The binder covers a mostly helical surface of a ribosomal L7Ae/L30e/S12e/Gadd45 family protein from Oceanirhabdus, where nonpolar side chains lie among several lysines. It is a three-helix minibinder of 64 residues. All structures and outcomes described here are computed, and none has been tested in the laboratory.

Target sequence: MNKFYNLIGMAKKAGKVSVGYNKCEEAILVNRSSLIITSEELSQNSLKKFKNSCEKHNVKMILNASSEELRRLLGKDKMIKVVSIDNKGFARKLWELWQEDIKCGGDHIDKN

Starting binder: ESWIRLALERAFENGGSEESILREFRRILDEIERSGDPESAERESYIAVDIYIELMQEARRSSQ

Backbone model:
Amino acid sequence: MNKFYNLIGMAKKAGKVSVGYNKCEEAILVNRSSLIITSEELSQNSLKKFKNSCEKHNVKMILNASSEELRRLLGKDKMIKVVSIDNKGFARKLWELWQEDIKCGGDHIDKN
Amino acid sequence: ESWIRLALERAFENGGSEESILREFRRILDEIERSGDPESAERESYIAVDIYIELMQEARRSSQ
């Protein structure tokens, strides 16, 4: 799991991360976003709005990322509830890392 | 793809500071976005990210 969050930090250093509700919404709307990552602290109303925007713009989403890890890597004085990955290469690698973690032992499996 | 590795390896060998490697990595990502269709840009960016991760891990190991 450290690889996932460390890669987000690398993407931030490369200038390919948007942080926060307004910047992420803008990135989706102008088709800059390749992946939206939401934390467990994002409200249900905000999550629903991002789900709708991402579906409309064909942007993948990762849910329930650790807000503590995101804050630690991306900012220290902000509650970070959502980030956008604005590069397809980073987005693809992050998606793969997240899927491997779920498969190998994550408790985020949502089976109905 | 070979040009991506050569450029990043040159930045790594020329002093190997994380900042110099990051600067070259940013240039490579910008070039990929400028030059390609969306599918080529995705594939090349993914390759560049993998090489960048590899070289940054090597740089940190060497500085111990």

At the outset, the binder's second helix sets Leu22, Phe25 and Arg26 against the target's Lys13, Ala14 and Phe90, while Asp30 and Glu33 pair with target Lys16. Its third helix runs from the target's Lys88, past Phe90 and Lys93, to Leu7 and Met10. Each trial alters the best design so far, called the current lead, and is compared with it. Substituted residues always belong to the binder.

The first trial puts glutamate in place of Ala41 and aspartate in place of Glu44, both in the third helix, and predicted affinity rises. Ala41 has no lasting partner, whereas Glu41 reaches target Lys88, bringing an acid toward a positive charge. Position 44 stays off the target. The new contact is the likelier cause, though the pair is not separated, and both substitutions enter the current lead.

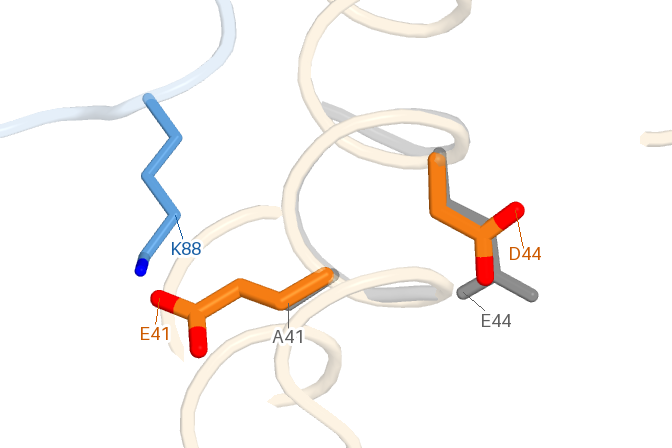
Glu41 and Asp44 with target Lys88, showing old side chains in gray, new ones in orange and target residues in blue. Dashes in these pictures mark polar contacts in a single prediction; the description keeps to bonds found in a majority of the models.

Threonine in place of both Ser17, in a loop, and Ser20, in the second helix, is predicted to be harmless. Neither position engages the target, so the added methyl groups have nothing there to meet. The serines stay.

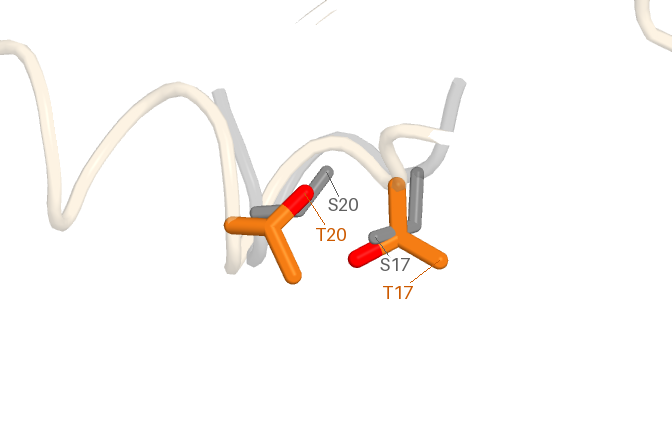
Threonine at positions 17 and 20, with no target residue close enough to draw.

With valine in place of Glu9 and lysine in place of Arg26, the design ranks level with the current lead. Position 9, in the first helix, is outside the interface. Lys26 still rests on target Ala14 but lacks arginine's hydrogen bond to the backbone of target Lys13, which suggests that this bond is dispensable. Neither substitution is kept.

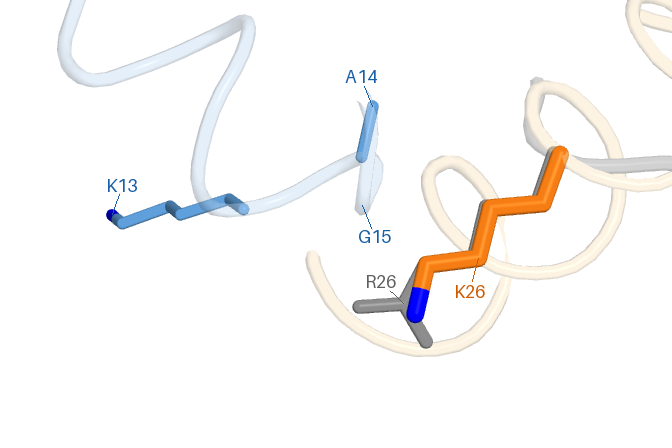
Lysine in place of Arg26, near target Lys13, Ala14 and Gly15.

Arginine in place of Glu31, in the second helix, and valine in place of Leu55, in the third, leave predicted affinity about the same. One reverses a charge and the other shortens a nonpolar side chain, but neither holds a contact with the target. The current lead stands.

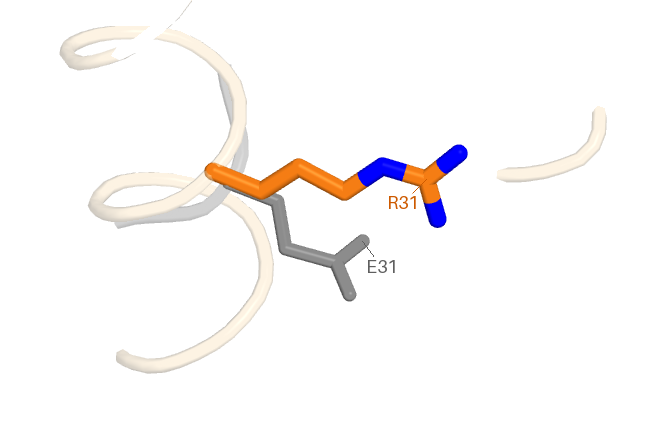
Arginine in place of Glu31, with no target residue nearby.

The next trial has valine in place of Phe25 and tyrosine in place of Arg26, and predicted affinity falls. Phe25 lies against target Ala14 and Phe90, while the smaller valine only grazes Ala14. Tyr26 keeps the Ala14 contact without the backbone hydrogen bond. The binder's Leu29 and Tyr52 now meet Phe90, and Tyr52 bonds to the backbone of target Met10, but these gains apparently cannot replace the lost ring. The variant is dropped.

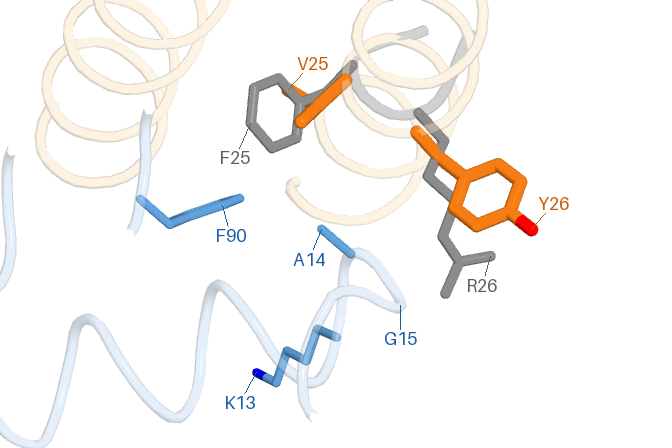
Val25 and Tyr26 with target Lys13, Ala14, Gly15 and Phe90.

Threonine in place of Val49 and tyrosine in place of Ile53, both in the third helix, are together predicted to be harmful. Thr49 keeps target Phe90 and trades Gly89 for Leu7. Tyr53 retains target Leu7 and Met10 and adds Lys3, while the binder's Glu41 leaves Lys88. Both substitutions bring hydroxyl groups to a nonpolar patch, where shedding water may be costly, and neither is adopted.

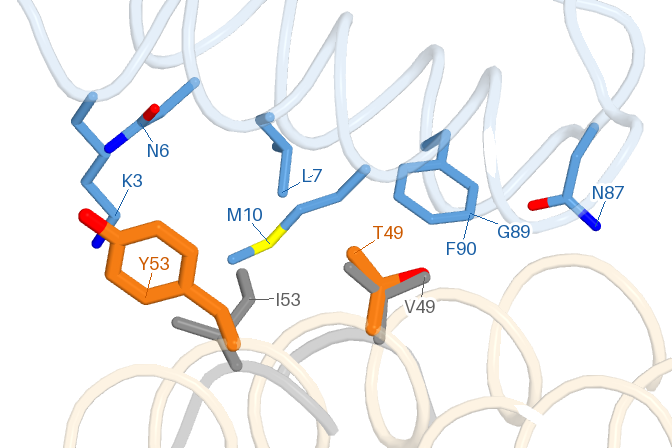
Thr49 and Tyr53 with target residues including Lys3, Leu7, Met10 and Phe90.

Given phenylalanine in place of Leu29 and glutamine in place of Glu41, the design ranks far lower. In the second helix, Phe29 adds target Asn87 and Phe90 to leucine's contact with Lys16, but the binder's Glu33 loses its salt bridge to that lysine. Uncharged Gln41 lets go of target Lys88. A new salt bridge from binder Glu18 to target Lys13 does not rescue the variant. Crowding by the ring, loss of the acid, or both may be responsible.

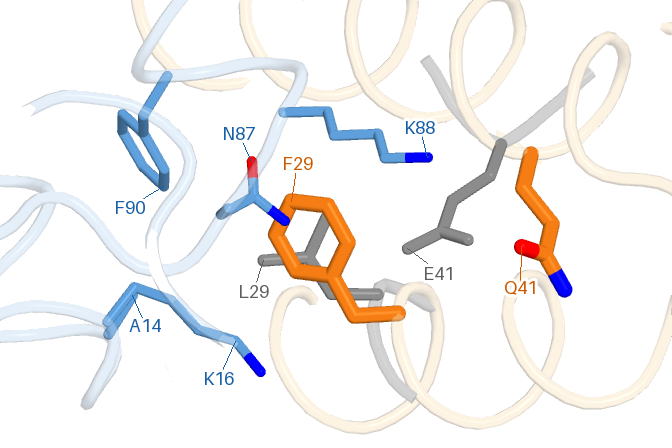
Phe29 and Gln41 with target Ala14, Lys16, Asn87, Lys88 and Phe90.

Methionine in place of Leu22, glycine in place of Glu41 and phenylalanine in place of Ser45 make predicted affinity fall sharply. In the current lead, Leu22 meets target Lys13 and Ala14, Glu41 meets Lys88, and Ser45 brushes Asn87 and Gly89. The variant cannot be placed reliably on the target, so its contacts are unknown. Glycine may weaken the third helix and phenylalanine may not fit, but the blame cannot be assigned. All three are discarded.

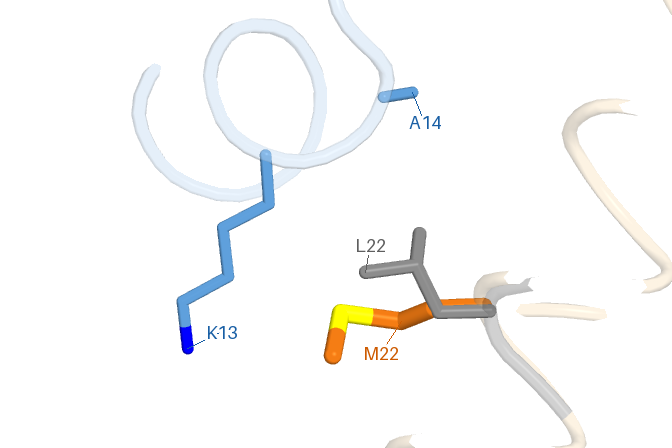
Methionine in place of Leu22, overlaid on the earlier design's pose beside target Lys13 and Ala14.

Lysine in place of Arg26, arginine in place of Glu31 and asparagine in place of Asp50 are jointly predicted to be helpful. Lys26 again keeps target Ala14 without the backbone bond, and Arg31 has no partner. In the third helix, Asn50 exchanges a salt bridge with target Lys93 for a hydrogen bond. The first two substitutions appeared in neutral trials, which points to Asn50 without isolating it; a neutral amide may be easier to bury than an acid. All three join the current lead.

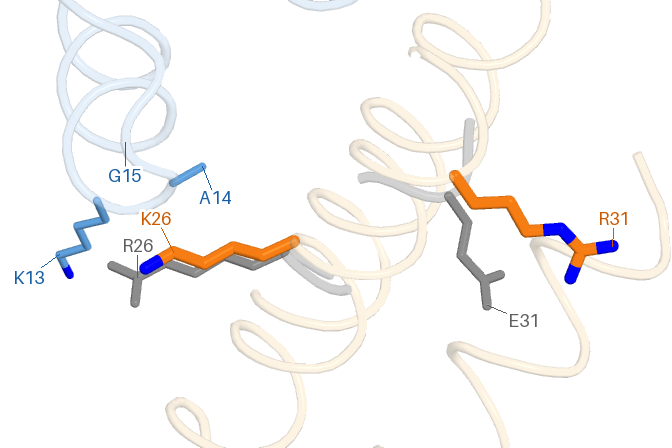
Lys26 and Arg31, with target Lys13, Ala14 and Gly15.

With valine in place of Leu22 and lysine in place of Val49, the design ranks much lower. No dependable binding arrangement emerges. Valine shortens the side chain facing target Lys13 and Ala14, and lysine brings a charge to the site over Gly89 and Phe90, on an already lysine-rich surface. Either could disrupt the fit, and both are rejected.

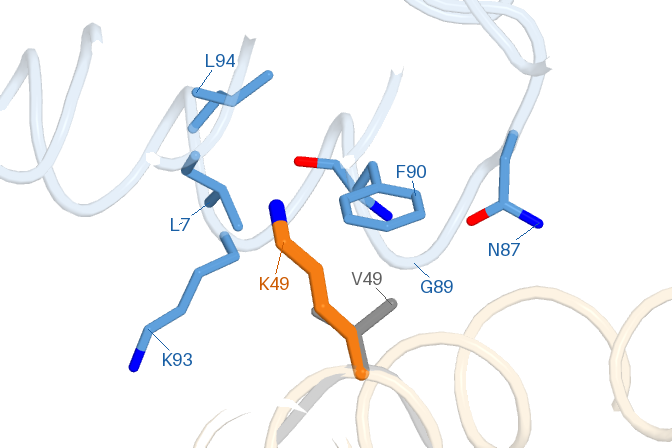
Lysine in place of Val49, overlaid on the earlier design's pose among target Leu7, Gly89, Phe90 and Lys93.

Glutamate in place of Lys26 and leucine in place of Pro38 are predicted to be harmless. Glu26 only skims target Lys13 and Ala14, and position 38, early in the third helix, remains at the fringe of Lys88. Position 26 thus seems to tolerate either charge. The current lead is unchanged.

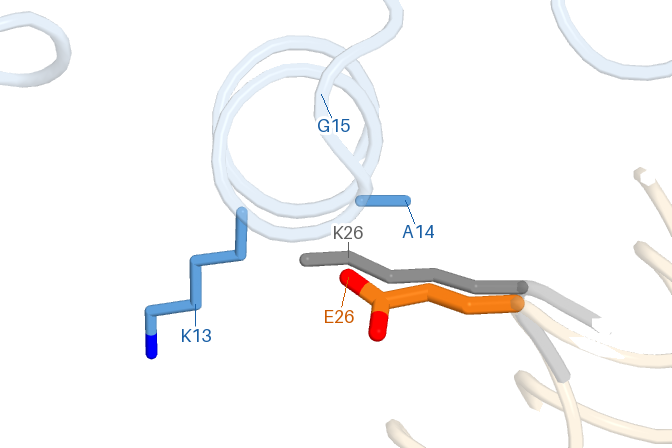
Glutamate in place of Lys26, near target Lys13, Ala14 and Gly15.

Proline in place of Glu1 and aspartate in place of Glu13 yield a design that ranks higher. Neither site, at the chain's start and in the first helix, engages the target. The binder's Lys26 gains a hydrogen bond to the backbone of target Lys13, but that bond seemed dispensable earlier, so the contacts do not clearly explain the result. Both substitutions are carried forward.

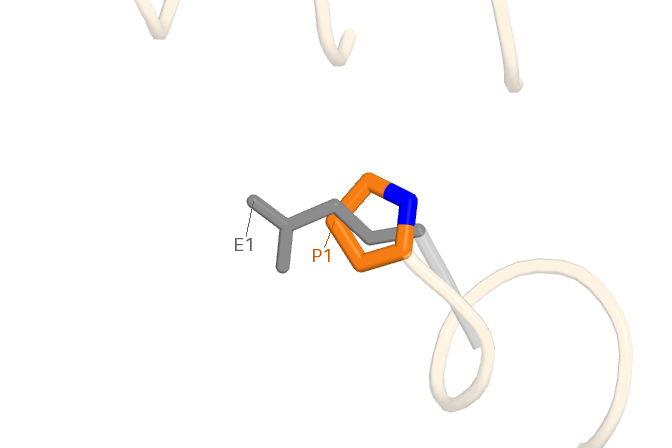
Proline in place of Glu1, with no target residue close enough to show.

For isoleucine in place of Leu22 and aspartate in place of Glu42, predicted affinity falls steeply. Ile22 loses target Lys13 and Ala14, and the shorter Asp42 in the third helix loses Lys88 and Arg92. The binder shifts: Phe25 leaves Ala14, Lys26 loses its backbone bond, and Glu41 gives up the salt bridge it has by now formed with Lys88. Both substitutions preserve chemical class, so shape and reach probably matter here. Neither is retained.

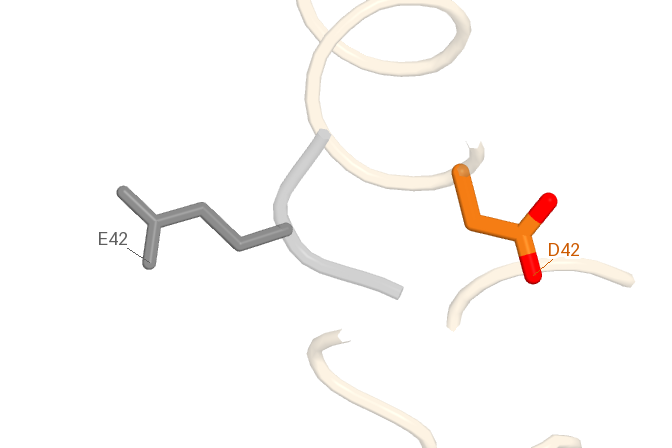
Aspartate in place of Glu42, with the old binder overlaid on the new pose and no target residue nearby.

Leucine in place of both Phe12 and Met56 leaves the ranking essentially unchanged. Position 12, in the first helix, is away from the interface. In the third helix, Leu56 lies against target Met10 as methionine does, so either nonpolar side chain appears adequate. The current lead remains.

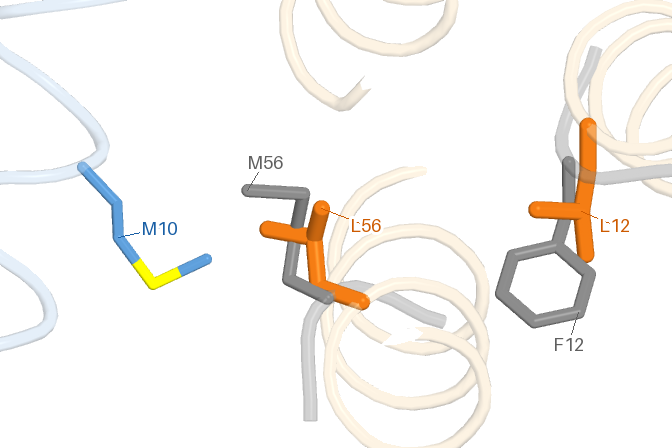
Leucine at positions 12 and 56, with target Met10.

Lysine in place of Pro38 and leucine in place of Ser45 are predicted to be neutral. Lys38 makes no lasting contact, and Leu45 only brushes target Asn87, Lys88 and Gly89. The binder's Glu41 parts from Lys88 while Glu42 gains a salt bridge with target Arg92, changes that may offset each other. The variant is set aside.

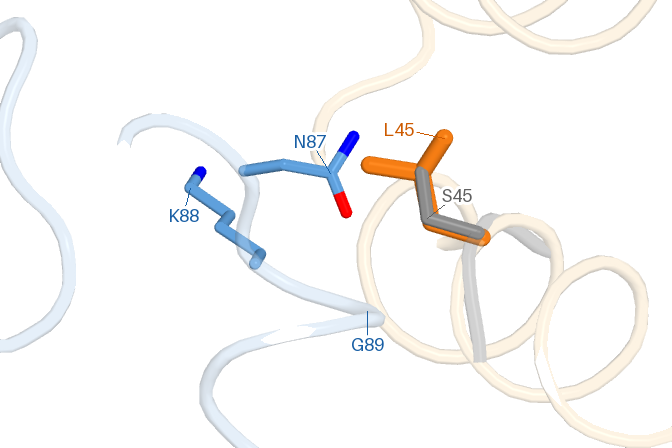
Leucine in place of Ser45, beside target Asn87, Lys88 and Gly89.

Isoleucine in place of Leu29 and asparagine in place of Tyr52 are predicted to be very harmful. Ile29 has only glancing contact with target Lys16 and Asn87, while Asn52, in the third helix, still meets Met10 but with a small polar group. Although binder Val49 gains target Leu7, Leu22 and Phe25 both leave Ala14, and Lys26 loses its backbone bond. The replaced residues may help seat the second helix, and they stay.

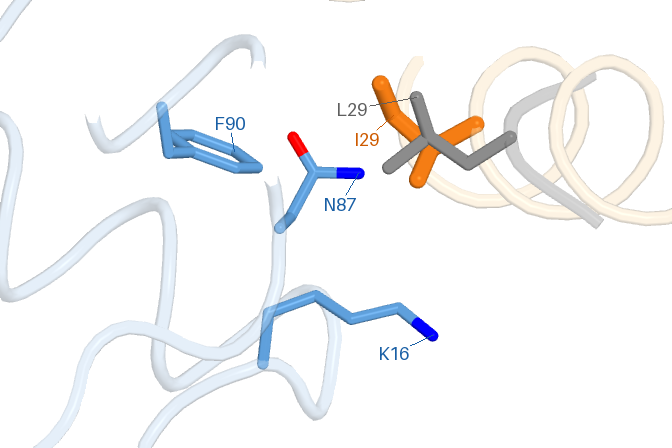
Isoleucine in place of Leu29, near target Lys16, Asn87 and Phe90.

The best design overall comes from the twelfth trial and carries Pro1, Asp13, Lys26, Arg31, Glu41, Asp44 and Asn50. It ranks far higher than the start, and its interface is predicted with confidence.

Final binder: PSWIRLALERAFDNGGSEESILREFKRILDRIERSGDPESEERDSYIAVNIYIELMQEARRSSQ

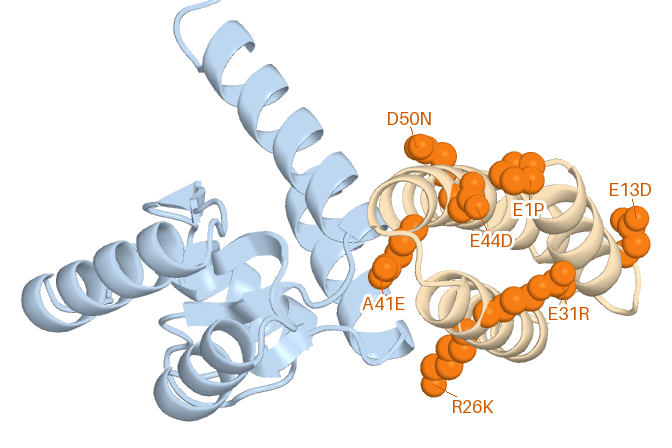
The final complex, with the target in pale blue, the binder in pale orange and side chains that differ from the start as orange spheres.

The predictions favor a closely fitted nonpolar center: binder Leu22 and Phe25 over target Ala14, Leu29 against Lys16, Val49 on Gly89 and Phe90, and Tyr52, Ile53 and methionine or leucine at 56 around Met10. At the edges they favor acids long enough to reach the target's basic residues, with Glu33 at Lys16, Glu41 at Lys88, and Glu42 at Lys88 and Arg92. Asn50 offers target Lys93 a neutral hydrogen bond, and Tyr46, never varied, lies along Arg92 and Lys93 and bonds to Glu96. Position 26 is comparatively forgiving. Although the substitutions were all tested in groups, the predictions argue against reshaping Leu22 or Leu29, shrinking Phe25, Tyr52 or Glu42, and bringing polar or charged groups to positions 49 and 53.